The target is an AlpA family transcriptional regulator from Pseudomonadota: MNPSNSGAPAQRESFLRLPAVEQQTGLKKSAIYAGAKVGRFPQPVRLSRRCVVWRDSEIQQWIAERVAASQAPNATNSGAMLK

The starting binder is a 126-residue nanobody: QVQLVESGGGLVQAGDSLRLSCAASGRTSSIRIMAWFRQAPGKEREFVAAIYWLSGDTYYADSVRGRFTISKDNAKNTVNLRMNSLKSEDTAIYYCAASEGYDIYRLIGGLGVSYWGQGTQVTVSS

Backbone model:
């Protein structure tokens, strides 16, 4: 008998290829890779030399974060805090 | 669970330098941004500096830009804050923060912090 779950249920993970990521986020390929390069967007998972995917859970987290940012009173930020 | 432990605080004179360290332990693989905040007596906690763990890109509050440097040490799973040219206005409790989010601008506003350290006191005598 498995012990009871101590918190949130395990999330079923799935992978999204680039077209699905573009469709769900509204971003194009260049923005997706530029954001991933600096850590502002989820990192891809390389399944093989020619197969790159994203974890759906991370894409959904990113989307939820963008929605929350658009609803916050401080949605606009000056560039004064950038390096 | 992630635990953050700050060290390096103390009493210094204006103009001195001080180095804070923050050691992260536990399940750190989802941490994407590390940051320092500070809170002076009677004031709201405010953003000081942040670093993206992956790229090393850094961000600073205007009040500390040019004087403070945030850096990371991947091997030790630590983030550091070197504070030069300290002023009495820098007196505060300094908190290490870690975020599992992607949005630096939310973090600068104090949103999306996943873990806080206990804080370390920095006192700058004039």
């Amino acid at each position: 008998m498995n012990p009871s779950n101590s918190g949130a249920p395990a999330q079923r993970e799935s992978f999204l290829r680039l077209p699905a990521v573009e469709q769900q986020t509204g971003l194009k390929k260049s923005a997706i890779y530029a954001g991933a390069k600096v850590g502002r967007f989820p990192q891809p998972v390389r399944l093989s030399r020619r197969c790159v995917v994203w974890r759906d859970s991370e894409i959904q987290q990113w989307i939820a974060e963008r929605v929350a940012a658009s609803q916050a009173p401080n949605a606009t930020n000056s560039g004064a805090m950038l390096k | 669970q992630v635990q953050l432990v700050e060290s390096g605080g103390g009493l210094v004179q204006a103009g001195d330098s001080l180095r804070l360290s923050c050691a992260a332990s536990g399940r750190t693989s989802s941490i994407r941004i590390m940051a320092w905040f500070r809170q002076a007596p009677g004031k709201e906690r405010e953003f000081v500096a942040a670093i993206y763990w992956l790229s090393g890109d850094t961000y600073y509050a205007d009040s500390v830009r040019g004087r403070f440097t945030i850096s990371k040490d991947n091997a030790k799973n630590t983030v550091n804050l070197r504070m030069n040219s300290l002023k009495s206005e820098d007196t505060a409790i300094y908190y290490c923060a870690a975020s599992e989010g992607y949005d630096i601008y939310r973090l600068i506003g104090g949103l999306g912090v996943s873990y806080w350290g206990q804080g370390t006191q920095v006192t700058v005598s004039s």

The site centers on the target's V38 to Q43 stretch, mostly loop, and a helix carrying E58, Q61, W62, E65, R66 and A69. The nanobody's CDR2 loop meets the first stretch, CDR3 lies along the helix with Y102 touching both, and R32 in CDR1 forms a salt bridge with target E58. Numbering runs sequentially along each chain, not by an antibody scheme.

Every structure and binding outcome here is a prediction, with no measurement behind it. Each variant is made from and compared with the working design, the best one so far.

## Variant 1: position 57

Q: What is the expected effect of D to E at position 57?

A: Binding likely improves. In CDR2, D57 only grazes target V38, while E57 rests against it, and binder Y52 gains contact with V38 too. Both acids carry the same charge, so the extra reach probably helps. This becomes the working design.

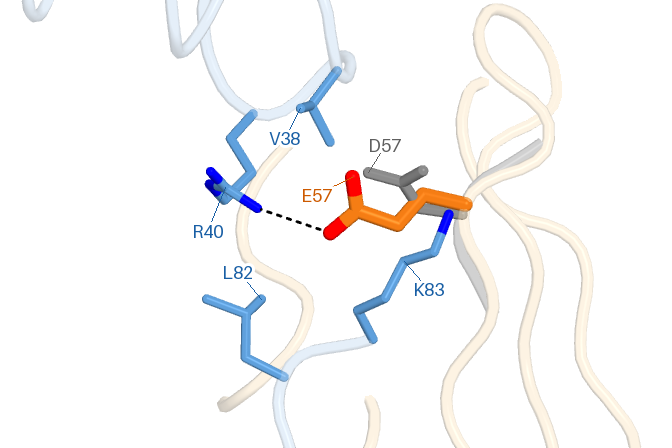
D to E at position 57, with the old side chain gray, the new one orange, and target V38, R40, L82 and K83 blue. Throughout, dashed lines are the polar contacts of just the one model drawn; some don't hold up in repeat predictions, and the text doesn't count them.

## Variant 2: positions 57 and 109

Q: Is the variant with E to D at position 57 and G to L at position 109 predicted to be a weaker binder or a stronger one?

A: Far weaker, most likely, and no reliable binding arrangement emerges. The first mutation merely restores the starting residue, so suspicion falls on the second. Binder G109 has no steady target contact, but CDR3 may need its small size or flexibility.

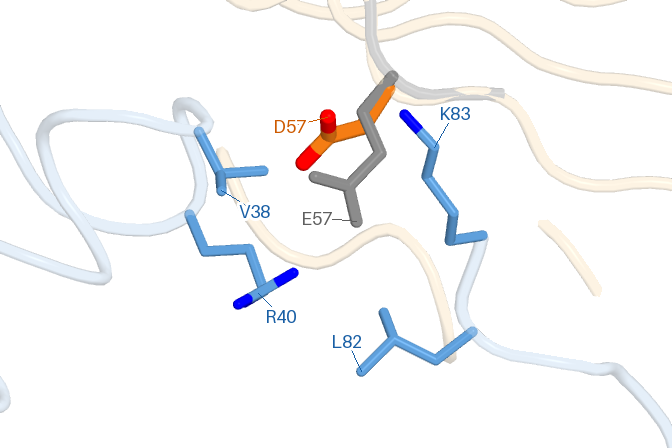
E to D at position 57, overlaid on the earlier pose near target V38 and R40.

## Variant 3: position 52

Q: Does binding survive Y to M at position 52 intact?

A: No, it is predicted to weaken sharply. Binder Y52 lies against target V38, G39 and R40, whereas the methionine variant cannot be placed with confidence. A flexible chain may be a poor substitute for a broad ring here.

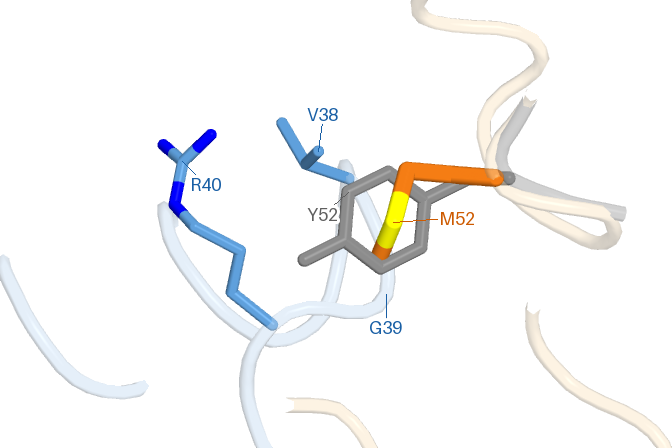
Y to M at position 52, overlaid on the earlier pose beside target V38, G39 and R40.

## Variant 4: positions 102 and 103

Q: What should we expect from Y to W at position 102 plus D to Y at position 103?

A: Likely comparable binding. W102 keeps the tyrosine's contacts and adds target E58, while Y103 trades a salt bridge with target R66 for packing against R66 and A69. Elsewhere, CDR2 contacts rearrange and binder R32 loses its hydrogen bond to target Q61. Gains and losses may cancel, and the working design stays.

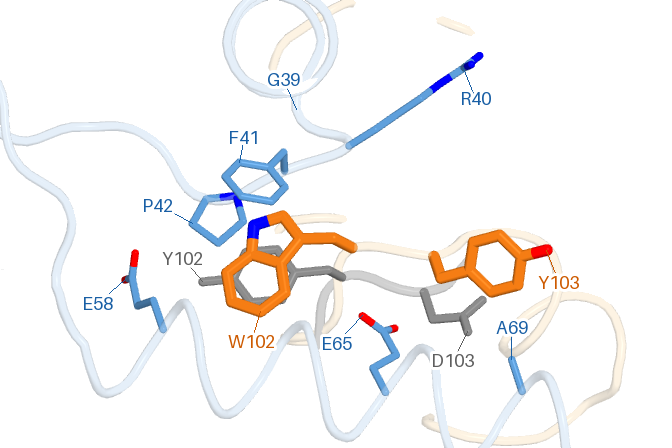
Y to W at position 102 and D to Y at position 103, with target R40, F41, P42, E58, E65 and A69.

## Variant 5: positions 100 and 103

Q: Would E to K at position 100, with D to S at position 103, weaken or strengthen predicted binding?

A: Weaken it, most likely. Position 100 keeps its backbone hydrogen bond to target Q61. S103 stops packing against target E65 and offers R66 a hydrogen bond in place of a salt bridge. Serine may cover too little of the helix, though the charge reversal at 100 could also contribute.

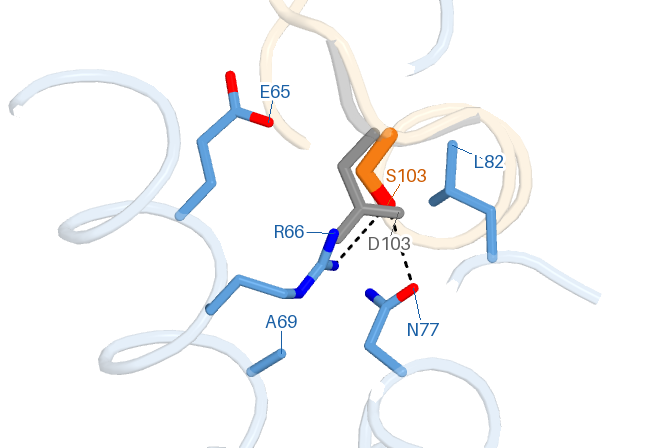
D to S at position 103, with target E65, R66 and A69.

## Variant 6: position 101

Q: Does binding hold up under G to Q at position 101?

A: No, predicted binding falls steeply, leaving no trustworthy pose. Binder G101 just brushes target Q61 and E65. There may be no room for a side chain, or the loop may need a backbone shape that favors glycine.

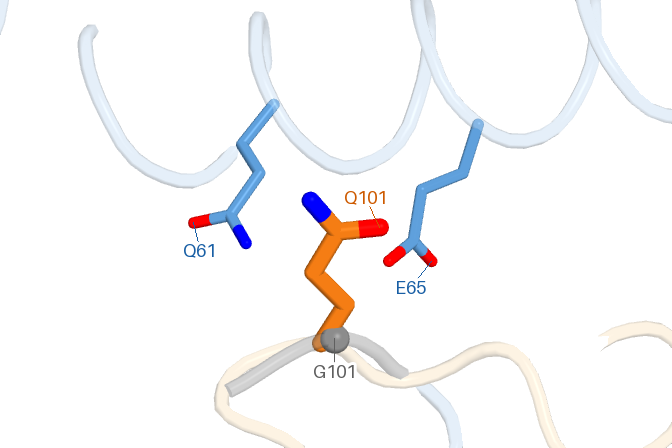
G to Q at position 101, overlaid on the earlier pose beside target Q61 and E65.

## Variant 7: position 102

Q: What is the expected outcome of Y to W at position 102 alone?

A: Binding is likely impaired. The larger ring again reaches target E58, but binder R32, Y52 and L54 lose their respective links to target Q61, V38 and Q43. Fitting tryptophan seems to unsettle the rest of the interface, which suggests that Y103 offsets this cost in variant 4.

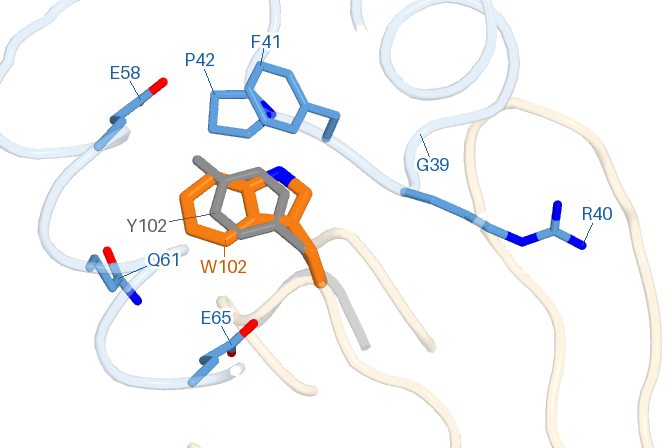
Y to W at position 102, with target R40, F41, P42, E58 and Q61.

## Variant 8: position 102

Q: Is Y to R at position 102 expected to make a weaker binder or a stronger one?

A: Much weaker, most likely, with no dependable placement on the target. Tyrosine nestles among target R40, F41, P42, Q61 and W62. That partly aromatic pocket probably suits a ring better than a flexible, positive side chain beside R40.

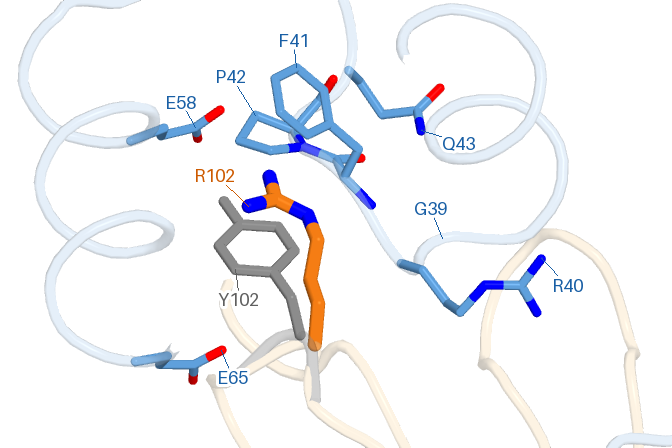
Y to R at position 102, overlaid on the earlier pose among target R40, F41 and P42.

## Variant 9: positions 104 and 105

Q: Does binding survive I to A at position 104 together with Y to E at position 105?

A: Yes, and it is predicted to improve. I104 has no steady target contact, while A104 lightly touches target M81. Position 105 moves its packing from target L82 to M81, and binder R32 loses its hydrogen bond to target Q61. These contacts do not clearly explain the gain. Both mutations enter the working design.

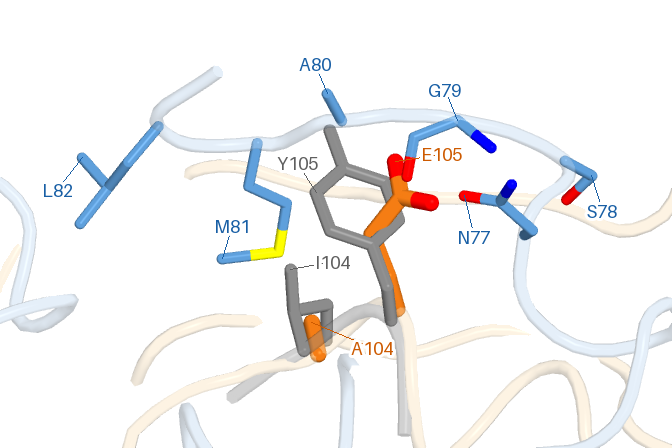
I to A at position 104 and Y to E at position 105, with target N77 through L82.

## Variant 10: positions 103 and 107

Q: How should D to F at position 103, with L to V at position 107, affect predicted binding?

A: It likely improves. F103 gives up the salt bridge to target R66 and the backbone hydrogen bond to E65, but lies against both residues and reaches W62. Position 107 has no steady target contact before or after. Aromatic packing is a plausible cause, although the mutations are not separated. Both are carried forward.

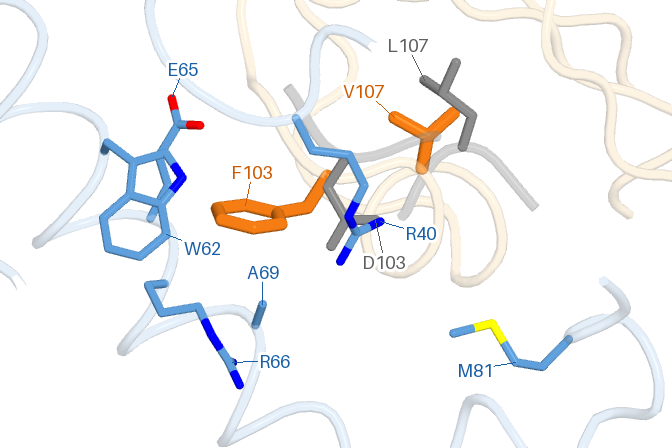
D to F at position 103 and L to V at position 107, with target W62, E65, R66 and M81.

## Variant 11: position 103

Q: Would F to W at position 103 loosen or tighten modelled binding?

A: Loosen it greatly, most likely. W103 still meets target E65 and R66 and regains the backbone hydrogen bond to E65, but it loses W62. The bigger ring may not fit where phenylalanine sits, though the contacts only partly explain so large a drop.

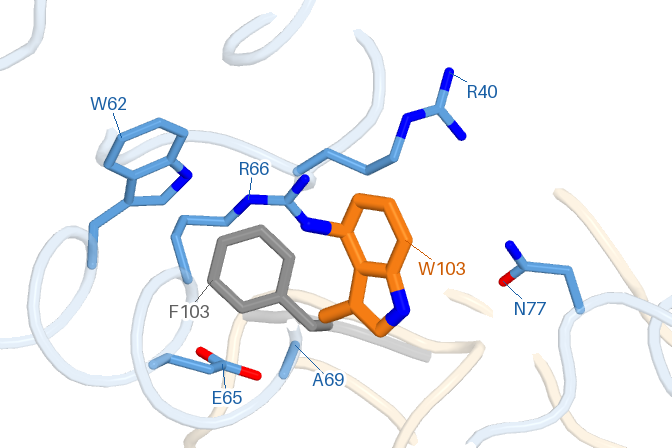
F to W at position 103, with target W62, E65 and R66.

## Variant 12: positions 105 and 106

Q: Does binding stay intact with E to Q at position 105 and R to V at position 106?

A: No, it is expected to weaken severely. In the working design, E105 now forms a salt bridge with target R40 as well as touching M81. Neutral Q105 loses both and only skims target A69, a residue that V106 contacts as R106 does. Binder Y52 and S55 also lose interactions with target V38. The missing charge pair is a plausible cause, but neither mutation is tested alone.

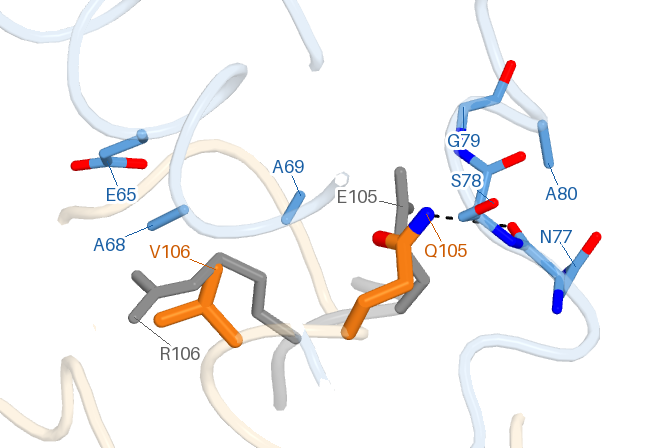
E to Q at position 105 and R to V at position 106, with target E65, A68 and A69.

## Variant 13: position 108

Q: What is the forecast for I to K at position 108?

A: Binding is likely comparable. I108 leans on target A80 and M81, while K108 finds no lasting partner, so that packing seems dispensable. The working design keeps isoleucine.

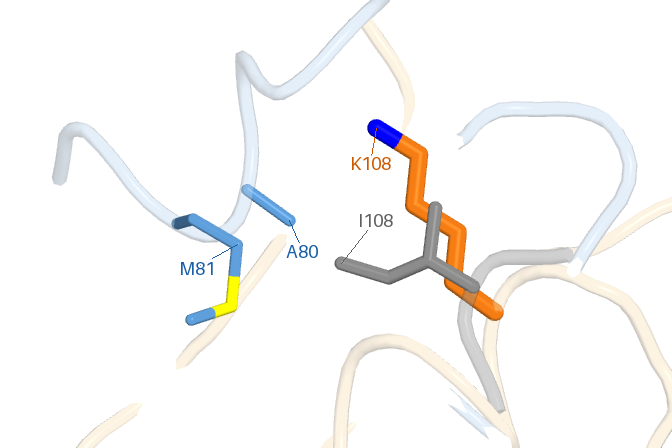
I to K at position 108, with target A80 and M81.

## Variant 14: position 103

Q: Would predicted binding be weaker or stronger with F to R at position 103?

A: Weaker, most likely. R103 exchanges target W62 for A69 and brings its positive charge close to target R66. The pose shifts, and binder R106 moves from target A69 to E65. Repulsion and lost aromatic packing may both contribute.

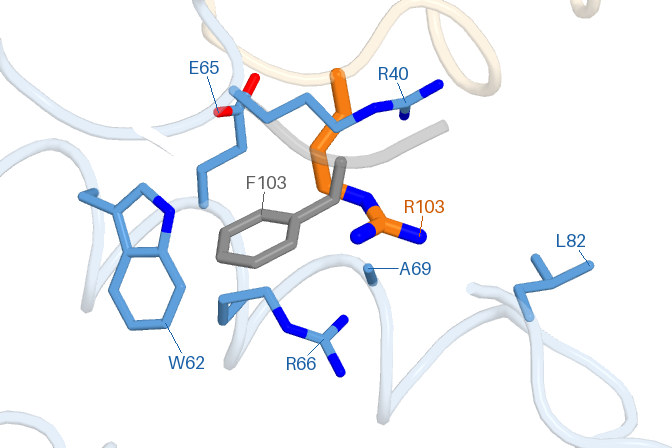
F to R at position 103, with target W62, E65, R66 and A69.

## Variant 15: positions 52 and 108

Q: Does binding survive Y to E at position 52 plus I to T at position 108?

A: No, it is predicted to weaken. E52 makes a salt bridge with target R40 but gives up tyrosine's packing across V38, G39 and R40, and binder S55 loses its hydrogen bond to target V38. T108 lets go of target A80 and M81. Since variant 13 tolerates that loss, position 52 is the likelier cause.

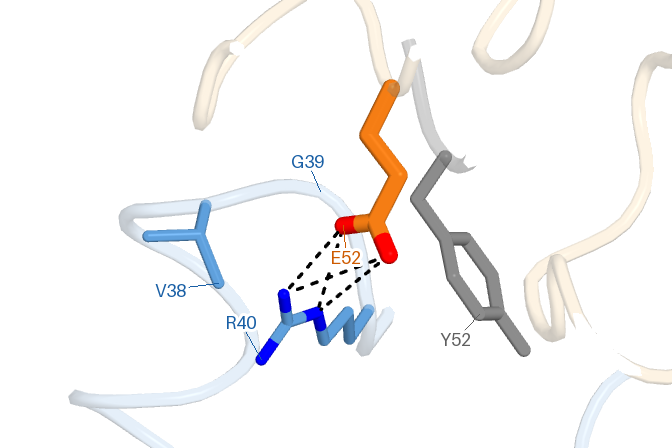
Y to E at position 52, with target V38, G39 and R40.

## Variant 16: position 52

Q: What is the expected effect of Y to H at position 52?

A: Binding is likely much impaired. H52 touches target G39 and hydrogen bonds to its backbone, but loses V38 and R40. Binder S55 again loses its hydrogen bond to target V38. The smaller ring apparently cannot span this stretch.

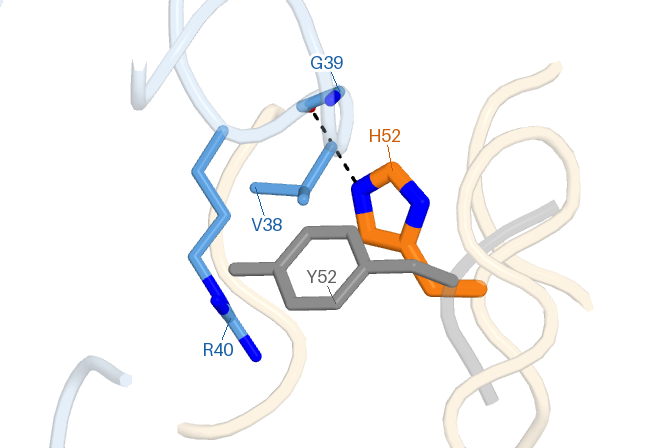
Y to H at position 52, with target V38, G39 and R40.

## What this target wants

The best design is variant 10, predicted to bind far better than the start: QVQLVESGGGLVQAGDSLRLSCAASGRTSSIRIMAWFRQAPGKEREFVAAIYWLSGETYYADSVRGRFTISKDNAKNTVNLRMNSLKSEDTAIYYCAASEGYFAERVIGGLGVSYWGQGTQVTVSS

It carries E57, F103, A104, E105 and V107, and its interface is modelled with confidence.

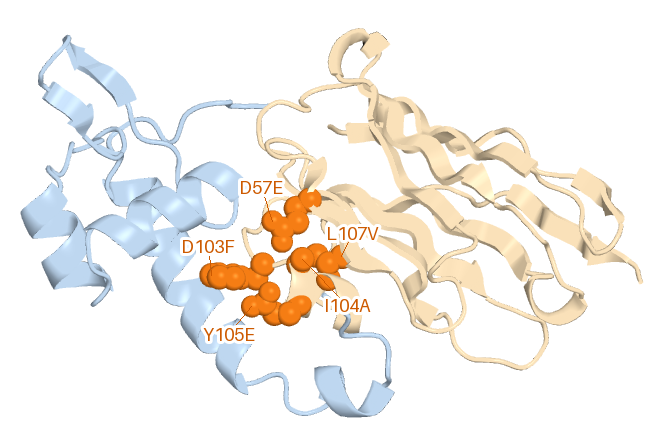
The final complex, with the target pale blue, the binder pale orange and side chains that differ from the start as orange spheres.

The predictions favor three well-sized aromatic rings on the binder: Y52 across target V38 to R40, Y102 between the target's loop and helix, and F103 against target W62, E65 and R66. They also favor glycine at binder position 101 and glutamate at 57, although E57 is not among the main final contacts. Salt bridges from binder R32 to target E58 and from binder E105 to target R40 accompany the rings, though neither is tested alone. Binder position 108 looks more forgiving.

The predictions argue against tryptophan or arginine as single replacements at 102 or 103, against glutamine at 101, and against trading Y52 for a smaller or more flexible side chain. At this site, an added hydrogen bond or salt bridge is not expected to make up for losing a ring that fits.